The target, leucyl/phenylalanyl-tRNA--protein transferase (aat) from Deinococcus radiodurans: MLAHMPAARTFLQHPDPLTREIAEGYAGGSFLMDNGDGLRWYGVPGRALVPLTEDAGLHVARRMRRELKHFRPSVDLAFDEVIAGCRGHLPGSPERDGEWISDELVEIYQHLHTTGLAHSFEVWQGDELAGGVLGLALGGAFIAESKFHRLTNGSKAALIHLAEHLDRQGFALLDAQIQNPHLATLGVYEVTDKEYRRLLRRALALDVEL

The starting antibody Fv: VH: QVQLQESGPGLVKPSQTLSLTCSFSGFSLSTEGVGVGWIRQPSGKGLEWLAYIWWEDMKSYNPSLKSRLTISKDTSKNQVSLKITSVTAADTAVYFCARDLEYDYQGWPDFDYWGQGTLVTVSS VL: DIQMTQSTSSLSASVGDRVTITCRASQGISNRLSWYQQKPGKAVKLLIYSASKLQSGVPSRFSGSGSGTDYTLTISSLQQEDFATYFCQQYYKFPYTFGQGTKLEIK

Here is the predicted structure of the unmutated complex.
Amino acid sequence: MLAHMPAARTFLQHPDPLTREIAEGYAGGSFLMDNGDGLRWYGVPGRALVPLTEDAGLHVARRMRRELKHFRPSVDLAFDEVIAGCRGHLPGSPERDGEWISDELVEIYQHLHTTGLAHSFEVWQGDELAGGVLGLALGGAFIAESKFHRLTNGSKAALIHLAEHLDRQGFALLDAQIQNPHLATLGVYEVTDKEYRRLLRRALALDVEL
Amino acid sequence: QVQLQESGPGLVKPSQTLSLTCSFSGFSLSTEGVGVGWIRQPSGKGLEWLAYIWWEDMKSYNPSLKSRLTISKDTSKNQVSLKITSVTAADTAVYFCARDLEYDYQGWPDFDYWGQGTLVTVSS
Amino acid sequence: DIQMTQSTSSLSASVGDRVTITCRASQGISNRLSWYQQKPGKAVKLLIYSASKLQSGVPSRFSGSGSGTDYTLTISSLQQEDFATYFCQQYYKFPYTFGQGTKLEIK
Repeated sequence: MLAHMPAARTFLQHPDPLTREIAEGYAGGSFLMDNGDGLRWYGVPGRALVPLTEDAGLHVARRMRRELKHFRPSVDLAFDEVIAGCRGHLPGSPERDGEWISDELVEIYQHLHTTGLAHSFEVWQGDELAGGVLGLALGGAFIAESKFHRLTNGSKAALIHLAEHLDRQGFALLDAQIQNPHLATLGVYEVTDKEYRRLLRRALALDVEL
Repeated sequence: QVQLQESGPGLVKPSQTLSLTCSFSGFSLSTEGVGVGWIRQPSGKGLEWLAYIWWEDMKSYNPSLKSRLTISKDTSKNQVSLKITSVTAADTAVYFCARDLEYDYQGWPDFDYWGQGTLVTVSS
Repeated sequence: DIQMTQSTSSLSASVGDRVTITCRASQGISNRLSWYQQKPGKAVKLLIYSASKLQSGVPSRFSGSGSGTDYTLTISSLQQEDFATYFCQQYYKFPYTFGQGTKLEIK
């Protein structure tokens, strides 16, 4: 146990009851969804983790590395637009036939943003919001909830820039939740729930900021 | 409207290369998050995925068949091609292509739109 | 790999019947399950995803339910156009695997 108040402990002991409840659920290795039967806590036996650097296994093709230079990253500049993009509600975004971010969950994310738990990570081309990631920052763990793009490779660029930003800030864990075959091509790997909880506990003890 | 259609040779001799084409409309493979996969169904057997290709030319192959498979795309023609080398009778199947979307971290159904399939028979 | 089992390979029913088709996973799949409809010479159609969510354009007589390892597709009042083969697929852990199918035939 650390003697000071690391960022994760700030939320686990936060005066706002909703912020405490959400932080406790994520600290326990669960995540929220609305699969059409209301908000519920979920877990998966395998959790998808993004390597933070190429040396750790993140795959960034040479062409993609060049394209990244045209995507300018930022933190928390367009939170509401990132949520709207993740719901498929921004002009120029692809249609989405299935939306798990309900109106209730939007209100929760907006609230968690005011208390400092929920964040947006943006990438821009000029003044154009090209893509982004919606997630939670809890100690040295970033849990990616959703992503979107408006310009080609905007969401891929956002994930890669986020990984590099988290590495610079001293984070230990970037959690993409559920593995899929496309994520695997980026070097995303799966760990068991038991190993995830172990890694998460260690990440939560870190005193870092997004 | 999203549509996919497979075309193939119908009949292929053993040891030859099977070439399949998926032509699609209503979406572009230049759009981020979009991919196309190939699935086959041998007679009297279940469905078996073969390969995926995504908008940035990343690919995934079924490990049991990887040495024999090549997937490629022509984004300007809205086409995806699959080649299977050294075919045998075990490669006789209905071959499907289908759209794959990778929009989110919380999971998404593997294939939302499929073609009608094309039968390929490997005959001696 | 996660094995998906549809214990019934063929099912006979009449127009107007309530029909259930079951699918069992060899381990829990956290509702990452789809149902597909296959008719000869026609494009395969996604009916249900996330175990219970109806795909756009699918008639409301189709519904899905279940959790953990046990999942069910229900057709509340069978129509002529519903005679087809139905597959489940899990998308919880790669490789994504299919059930062997249940053929729904006219009685």

In the starting complex, the third heavy-chain CDR loop reached into a site lined by target F31, M33, W100, A144 to K147 and A176 to I178, with target R96 alongside. The first two heavy-chain loops covered target N153 to K156 and P181 to T185, while the light chain touched target G43 to P45 and also P181. Numbering runs sequentially along each chain and follows no antibody scheme. All structures and binding effects here were computed, and it would take experiments to confirm them.

Once heavy-chain S to H at position 30 was introduced, the binder was predicted to hold the target about as before. The serine had only grazed target T152, whereas the histidine hydrogen-bonded to it through its own backbone, which requires no particular side chain. Elsewhere, heavy-chain Y103 shifted from target R96 to D97, and heavy-chain D104 lost its salt bridge to R96. Gains and losses may have cancelled, and the starting design remained the running best.

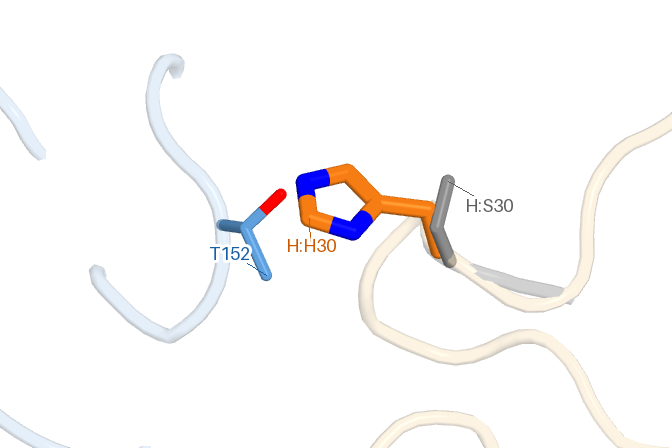
Heavy-chain S to H at position 30 beside target T152, with the old side chain gray, the new one orange and target residues blue. Here and below, any dashes link polar atoms that lie close in one sampled model; the description keeps to bonds found in a majority of the models.

When it came to heavy-chain Y to L at position 52, predicted binding got worse. Both side chains rested against target P181, so the contacts did not explain the drop. Aromatic faces often stack well on proline, and a branched leucine may have been a poorer partner. The tyrosine stayed.

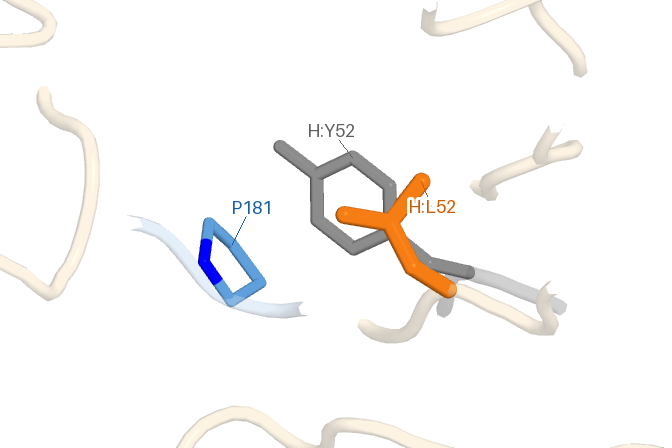
Heavy-chain Y to L at position 52, with target P181.

The mutant with heavy-chain Y to R at position 103 was set against the running best, and its computed binding was about the same. Arginine kept the tyrosine's packing and backbone hydrogen bond to target R96 and added a hydrogen bond to the backbone of target E95. It also brought a positive charge close to that of R96, which may have offset the gain. It was not carried forward.

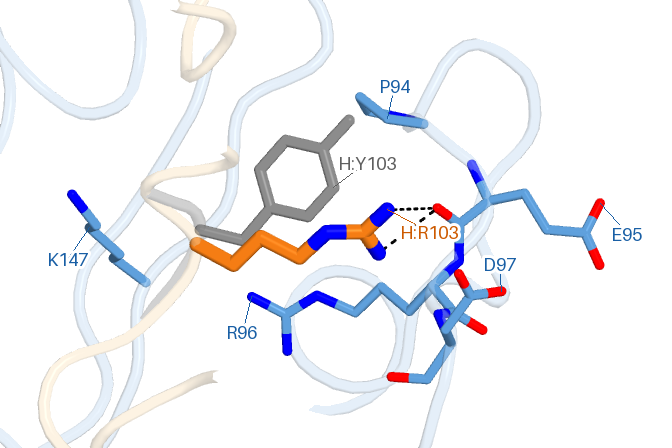
Heavy-chain Y to R at position 103, with target P94, E95, R96, D97 and K147.

Where heavy-chain Q to R at position 106 and light-chain F to W at position 94 were made together, predicted affinity climbed. The glutamine had lain against target F31, M33 and W100 and hydrogen-bonded to Q177. Arginine preserved all of that, adding a salt bridge to target E145 and a hydrogen bond to the backbone of target L32. Its long stem and charged tip seemed to suit a greasy pocket with an acid nearby. The tryptophan kept the phenylalanine's contact with target P181 and spread onto Q179. Either substitution could have driven the gain, and both entered the running best.

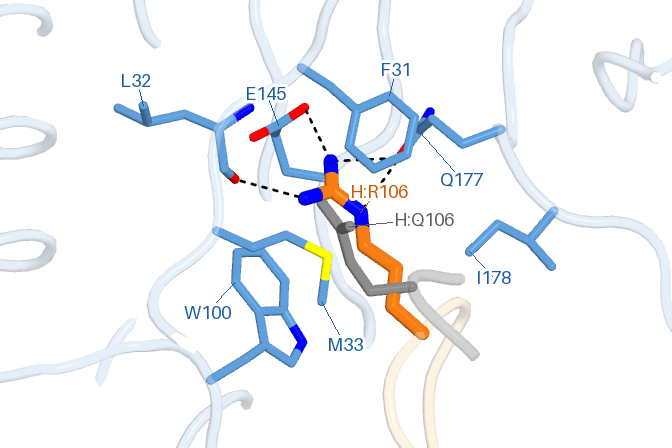
Heavy-chain Q to R at position 106, with target F31, L32, M33, W100, E145, Q177 and I178.

From what the model said, light-chain R to D at position 32 likely diminished binding a great deal. The arginine had made only glancing contact with target M33, N35 and I178. The mutant could not be placed reliably, so any reason is a guess, but a short carboxylate may have been costly to desolvate beside methionine and isoleucine. The arginine was retained.

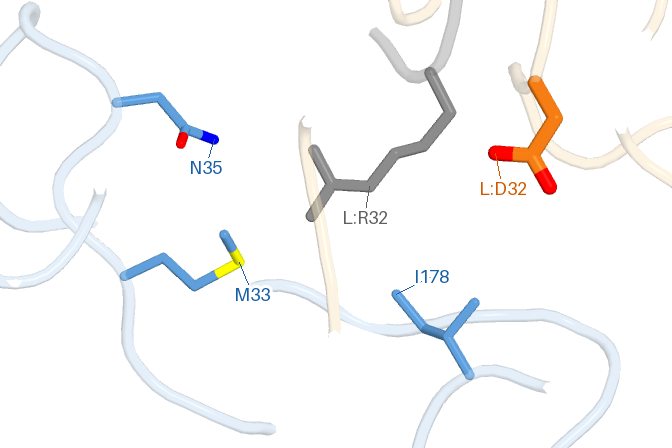
Light-chain R to D at position 32, with target M33, N35 and I178.

Once heavy-chain E to N at position 56 and W to K at position 108 were in place, the binder was predicted to bind far more loosely. The glutamate had formed a salt bridge with target K156 and a hydrogen bond with H182, and the tryptophan had leaned on target R96 and D97. No trustworthy structure emerged for the mutant. Losing the charge pair, or putting lysine near target R96, could each have hurt, and neither substitution was kept.

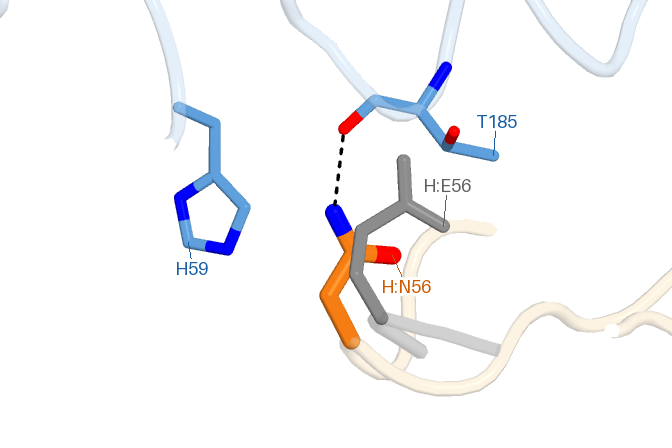
Heavy-chain E to N at position 56, with target H59 and T185 and the old binder laid onto the new pose.

With heavy-chain W to L at position 54 and E to Q at position 56, modelled binding got much worse. The tryptophan had covered target P181, H182 and T185, and the glutamate had paired with target K156. Leucine offers less surface and glutamine no charge, but the mutant's binding mode was too uncertain to show what mattered. The running best was unchanged.

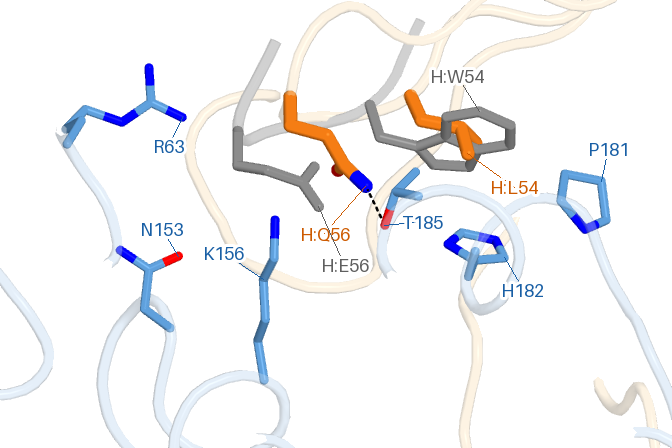
Heavy-chain W to L at position 54 and E to Q at position 56, with target R63, N153, K156, P181, H182 and T185.

Heavy-chain W to E at position 54 plus K to Q at position 59 was compared with the running best, and its computed binding was far inferior. The new glutamate made a salt bridge to target K156 but gave up the tryptophan's packing on P181, H182 and T185. Heavy-chain E32 also lost hydrogen bonds to target G154 and S155. Lysine and glutamine at heavy-chain position 59 both merely brushed target T185, making the missing ring the likelier cause, though it was not tested alone. The pair was dropped.

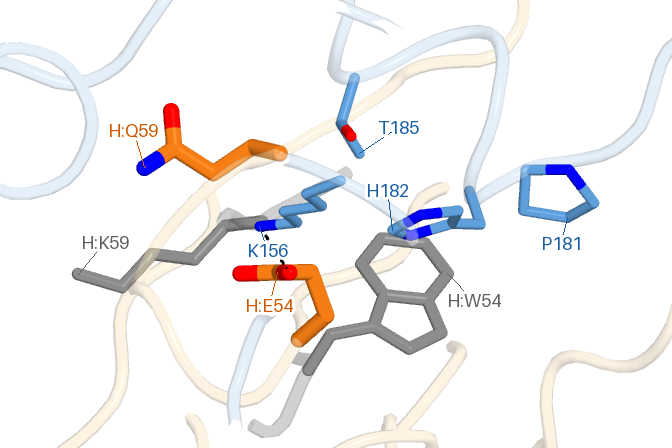
Heavy-chain W to E at position 54 and K to Q at position 59, with target K156, P181, H182 and T185.

Where heavy-chain W to Y at position 54 was combined with E to D at position 56, predicted affinity rose. Tyrosine still covered target P181 and H182, though no longer T185, and aspartate kept the salt bridge to target K156 and the hydrogen bond to H182. Heavy-chain W55 now reached target K156, and heavy-chain Y105 gained a backbone-to-backbone hydrogen bond with target I178. The same ring-and-acid chemistry in smaller side chains may have let the loops settle better. This pair joined the running best.

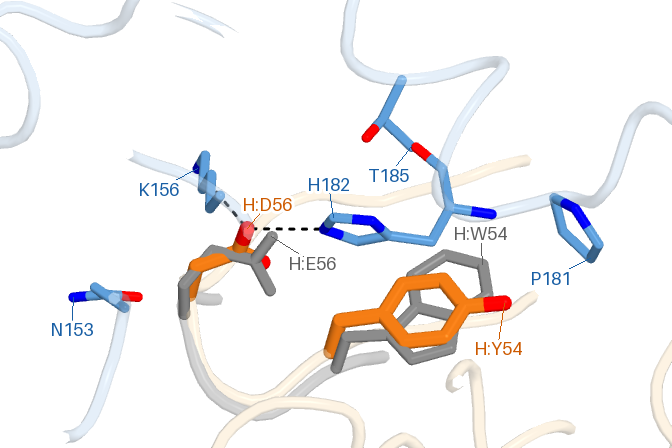
Heavy-chain W to Y at position 54 and E to D at position 56, with target N153, K156, P181, H182 and T185.

According to the model, heavy-chain Y to W at position 103 with R to I at position 106 likely weakened binding severely. The tyrosine had lain against target R96, while the arginine had made polar contacts with target L32, E145 and Q177 that an isoleucine side chain cannot supply. That loss was a plausible cause, but with no dependable structure and both residues changed, the bulkier tryptophan could not be cleared. Both were discarded.

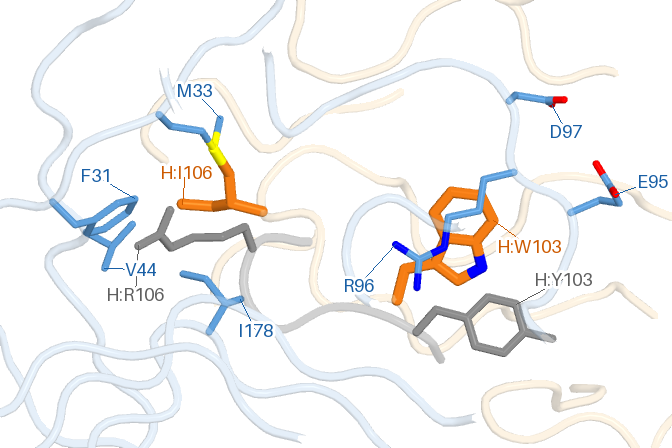
Heavy-chain Y to W at position 103 and R to I at position 106, with target F31, M33, V44, E95, R96, D97 and I178.

Once heavy-chain Y to F at position 105 and light-chain S to R at position 50 were introduced, the binder was predicted to bind more tightly. Phenylalanine kept the tyrosine's place among target A144, S146, K147, A176 and L183 and also touched L159, suggesting that this largely nonpolar pocket had little use for a hydroxyl. The serine had scarcely reached target E99, whereas arginine formed salt bridges with both D97 and E99. Their separate contributions were unknown, and both went into the running best.

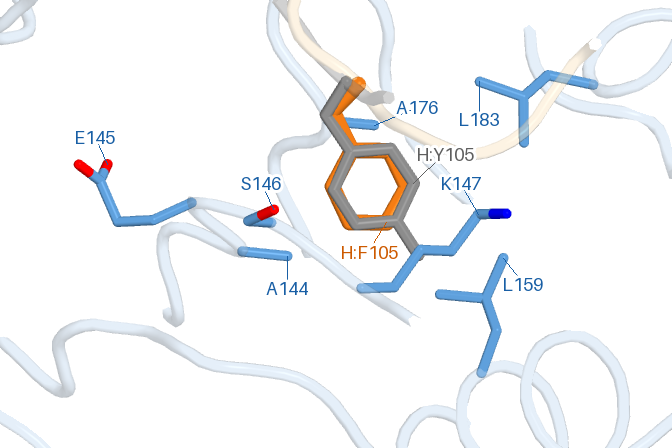
Heavy-chain Y to F at position 105, with target A144, E145, S146, K147, L159, A176 and L183.

As for light-chain R to F at position 32 with K to S at position 93, predicted binding stayed about where it was. By now the arginine touched target M33 and hydrogen-bonded to N35. Phenylalanine lost that bond but nestled against target M33, Y42 and I178. Serine gave up the lysine's salt bridge to target E190 and most of its contact with P45 and G46. Extra packing at one position may have balanced losses at the other, and the running best stood.

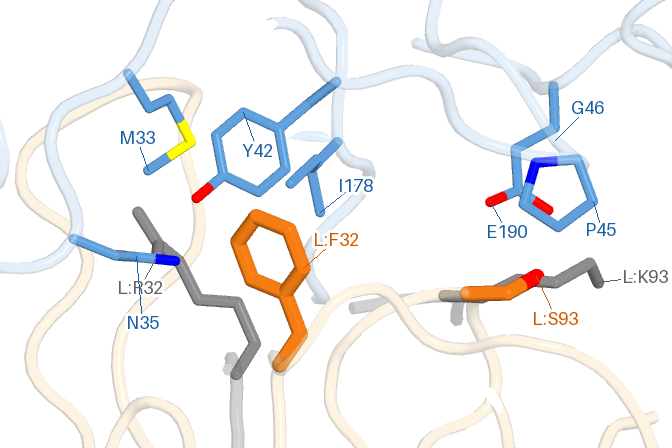
Light-chain R to F at position 32 and K to S at position 93, with target M33, N35, Y42, P45, G46, I178 and E190.

Set against the running best, heavy-chain Y to E at position 103 with light-chain W to H at position 94 showed inferior computed binding. The tyrosine had rested on target P94, R96 and H149. Glutamate made a salt bridge to target R96 and hydrogen bonds to H149 and S155. Histidine kept target P181 but lost the tryptophan's contacts with Q179 and E190. The new polar bonds may not have repaid the cost of desolvating a charge, or the smaller ring may have been responsible. Neither substitution was retained.

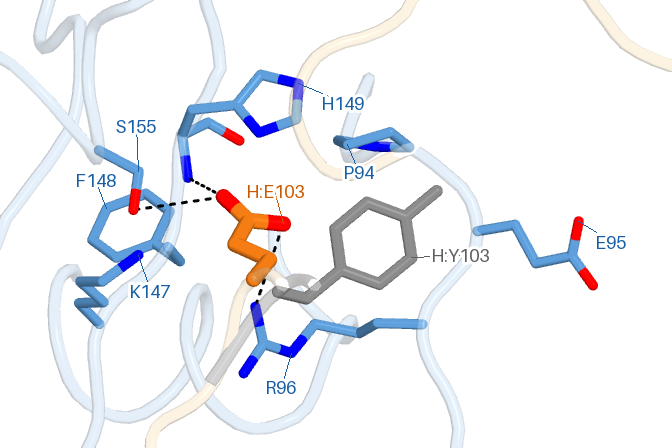
Heavy-chain Y to E at position 103, with target P94, E95, R96, K147, F148, H149 and S155.

Where heavy-chain E to Y at position 102 and R to H at position 106 were made, predicted affinity was roughly preserved. Tyrosine traded the glutamate's hydrogen bond to target N180 for added contact with P181. Histidine lost the arginine's salt bridge but stayed against target F31, M33 and W100, hydrogen-bonding to Q177 and the E145 backbone. The salt bridge therefore seemed replaceable, at least in this pairing. The running best did not change.

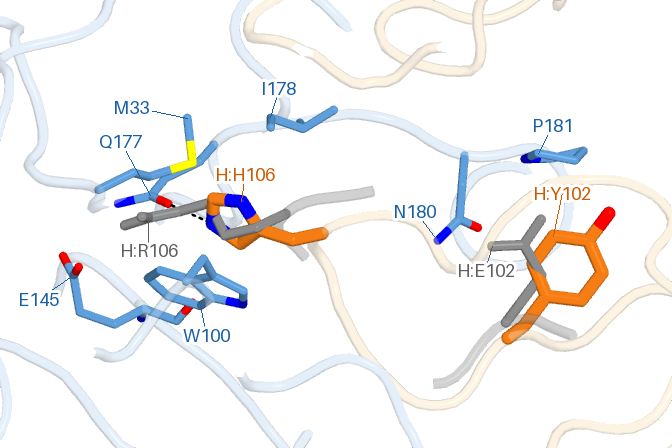
Heavy-chain E to Y at position 102 and R to H at position 106, with target M33, W100, E145, Q177, I178, N180 and P181.

The best design overall carried heavy-chain Y54, D56, F105 and R106 with light-chain R50 and W94. Its interface was modelled with confidence, and it was predicted to bind far better than the start.

Its sequence: VH: QVQLQESGPGLVKPSQTLSLTCSFSGFSLSTEGVGVGWIRQPSGKGLEWLAYIYWDDMKSYNPSLKSRLTISKDTSKNQVSLKITSVTAADTAVYFCARDLEYDFRGWPDFDYWGQGTLVTVSS VL: DIQMTQSTSSLSASVGDRVTITCRASQGISNRLSWYQQKPGKAVKLLIYRASKLQSGVPSRFSGSGSGTDYTLTISSLQQEDFATYFCQQYYKWPYTFGQGTKLEIK

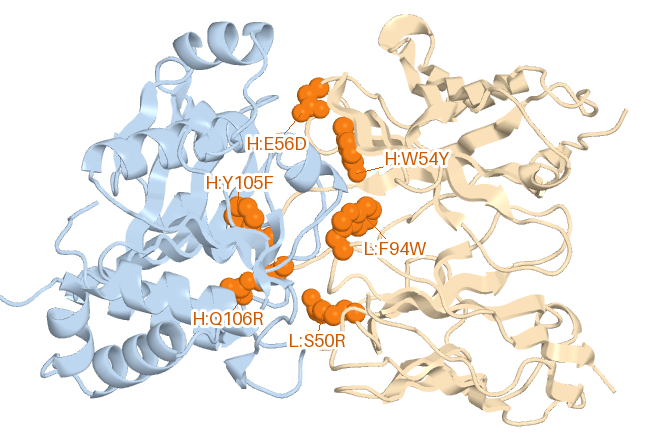
The whole final complex, with the target pale blue, the binder pale orange and side chains that differ from the start as orange spheres.

For this target, the predictions favored an interface built around the third heavy-chain loop. That meant phenylalanine at heavy-chain 105 in the pocket by target A144, L159 and L183, and a residue at heavy-chain 106 able both to pack and to hydrogen-bond near target E145. They also favored aromatic rings at heavy-chain 52 and 54 and light-chain 94 around target P181, an acid at heavy-chain 56 facing target K156, and arginine at light-chain 50 facing target D97 and E99. Heavy-chain E32 and D104 made extensive polar contacts but were never varied.

Most of these preferences came from paired substitutions, so they are less certain individually. With that caution, the predictions argued against removing the aromatic rings around target P181, neutralizing heavy-chain 56, putting isoleucine at heavy-chain 106 or placing aspartate at light-chain 32. New salt bridges accompanied better predicted binding when the existing packing survived, and did not rescue mutants that gave it up.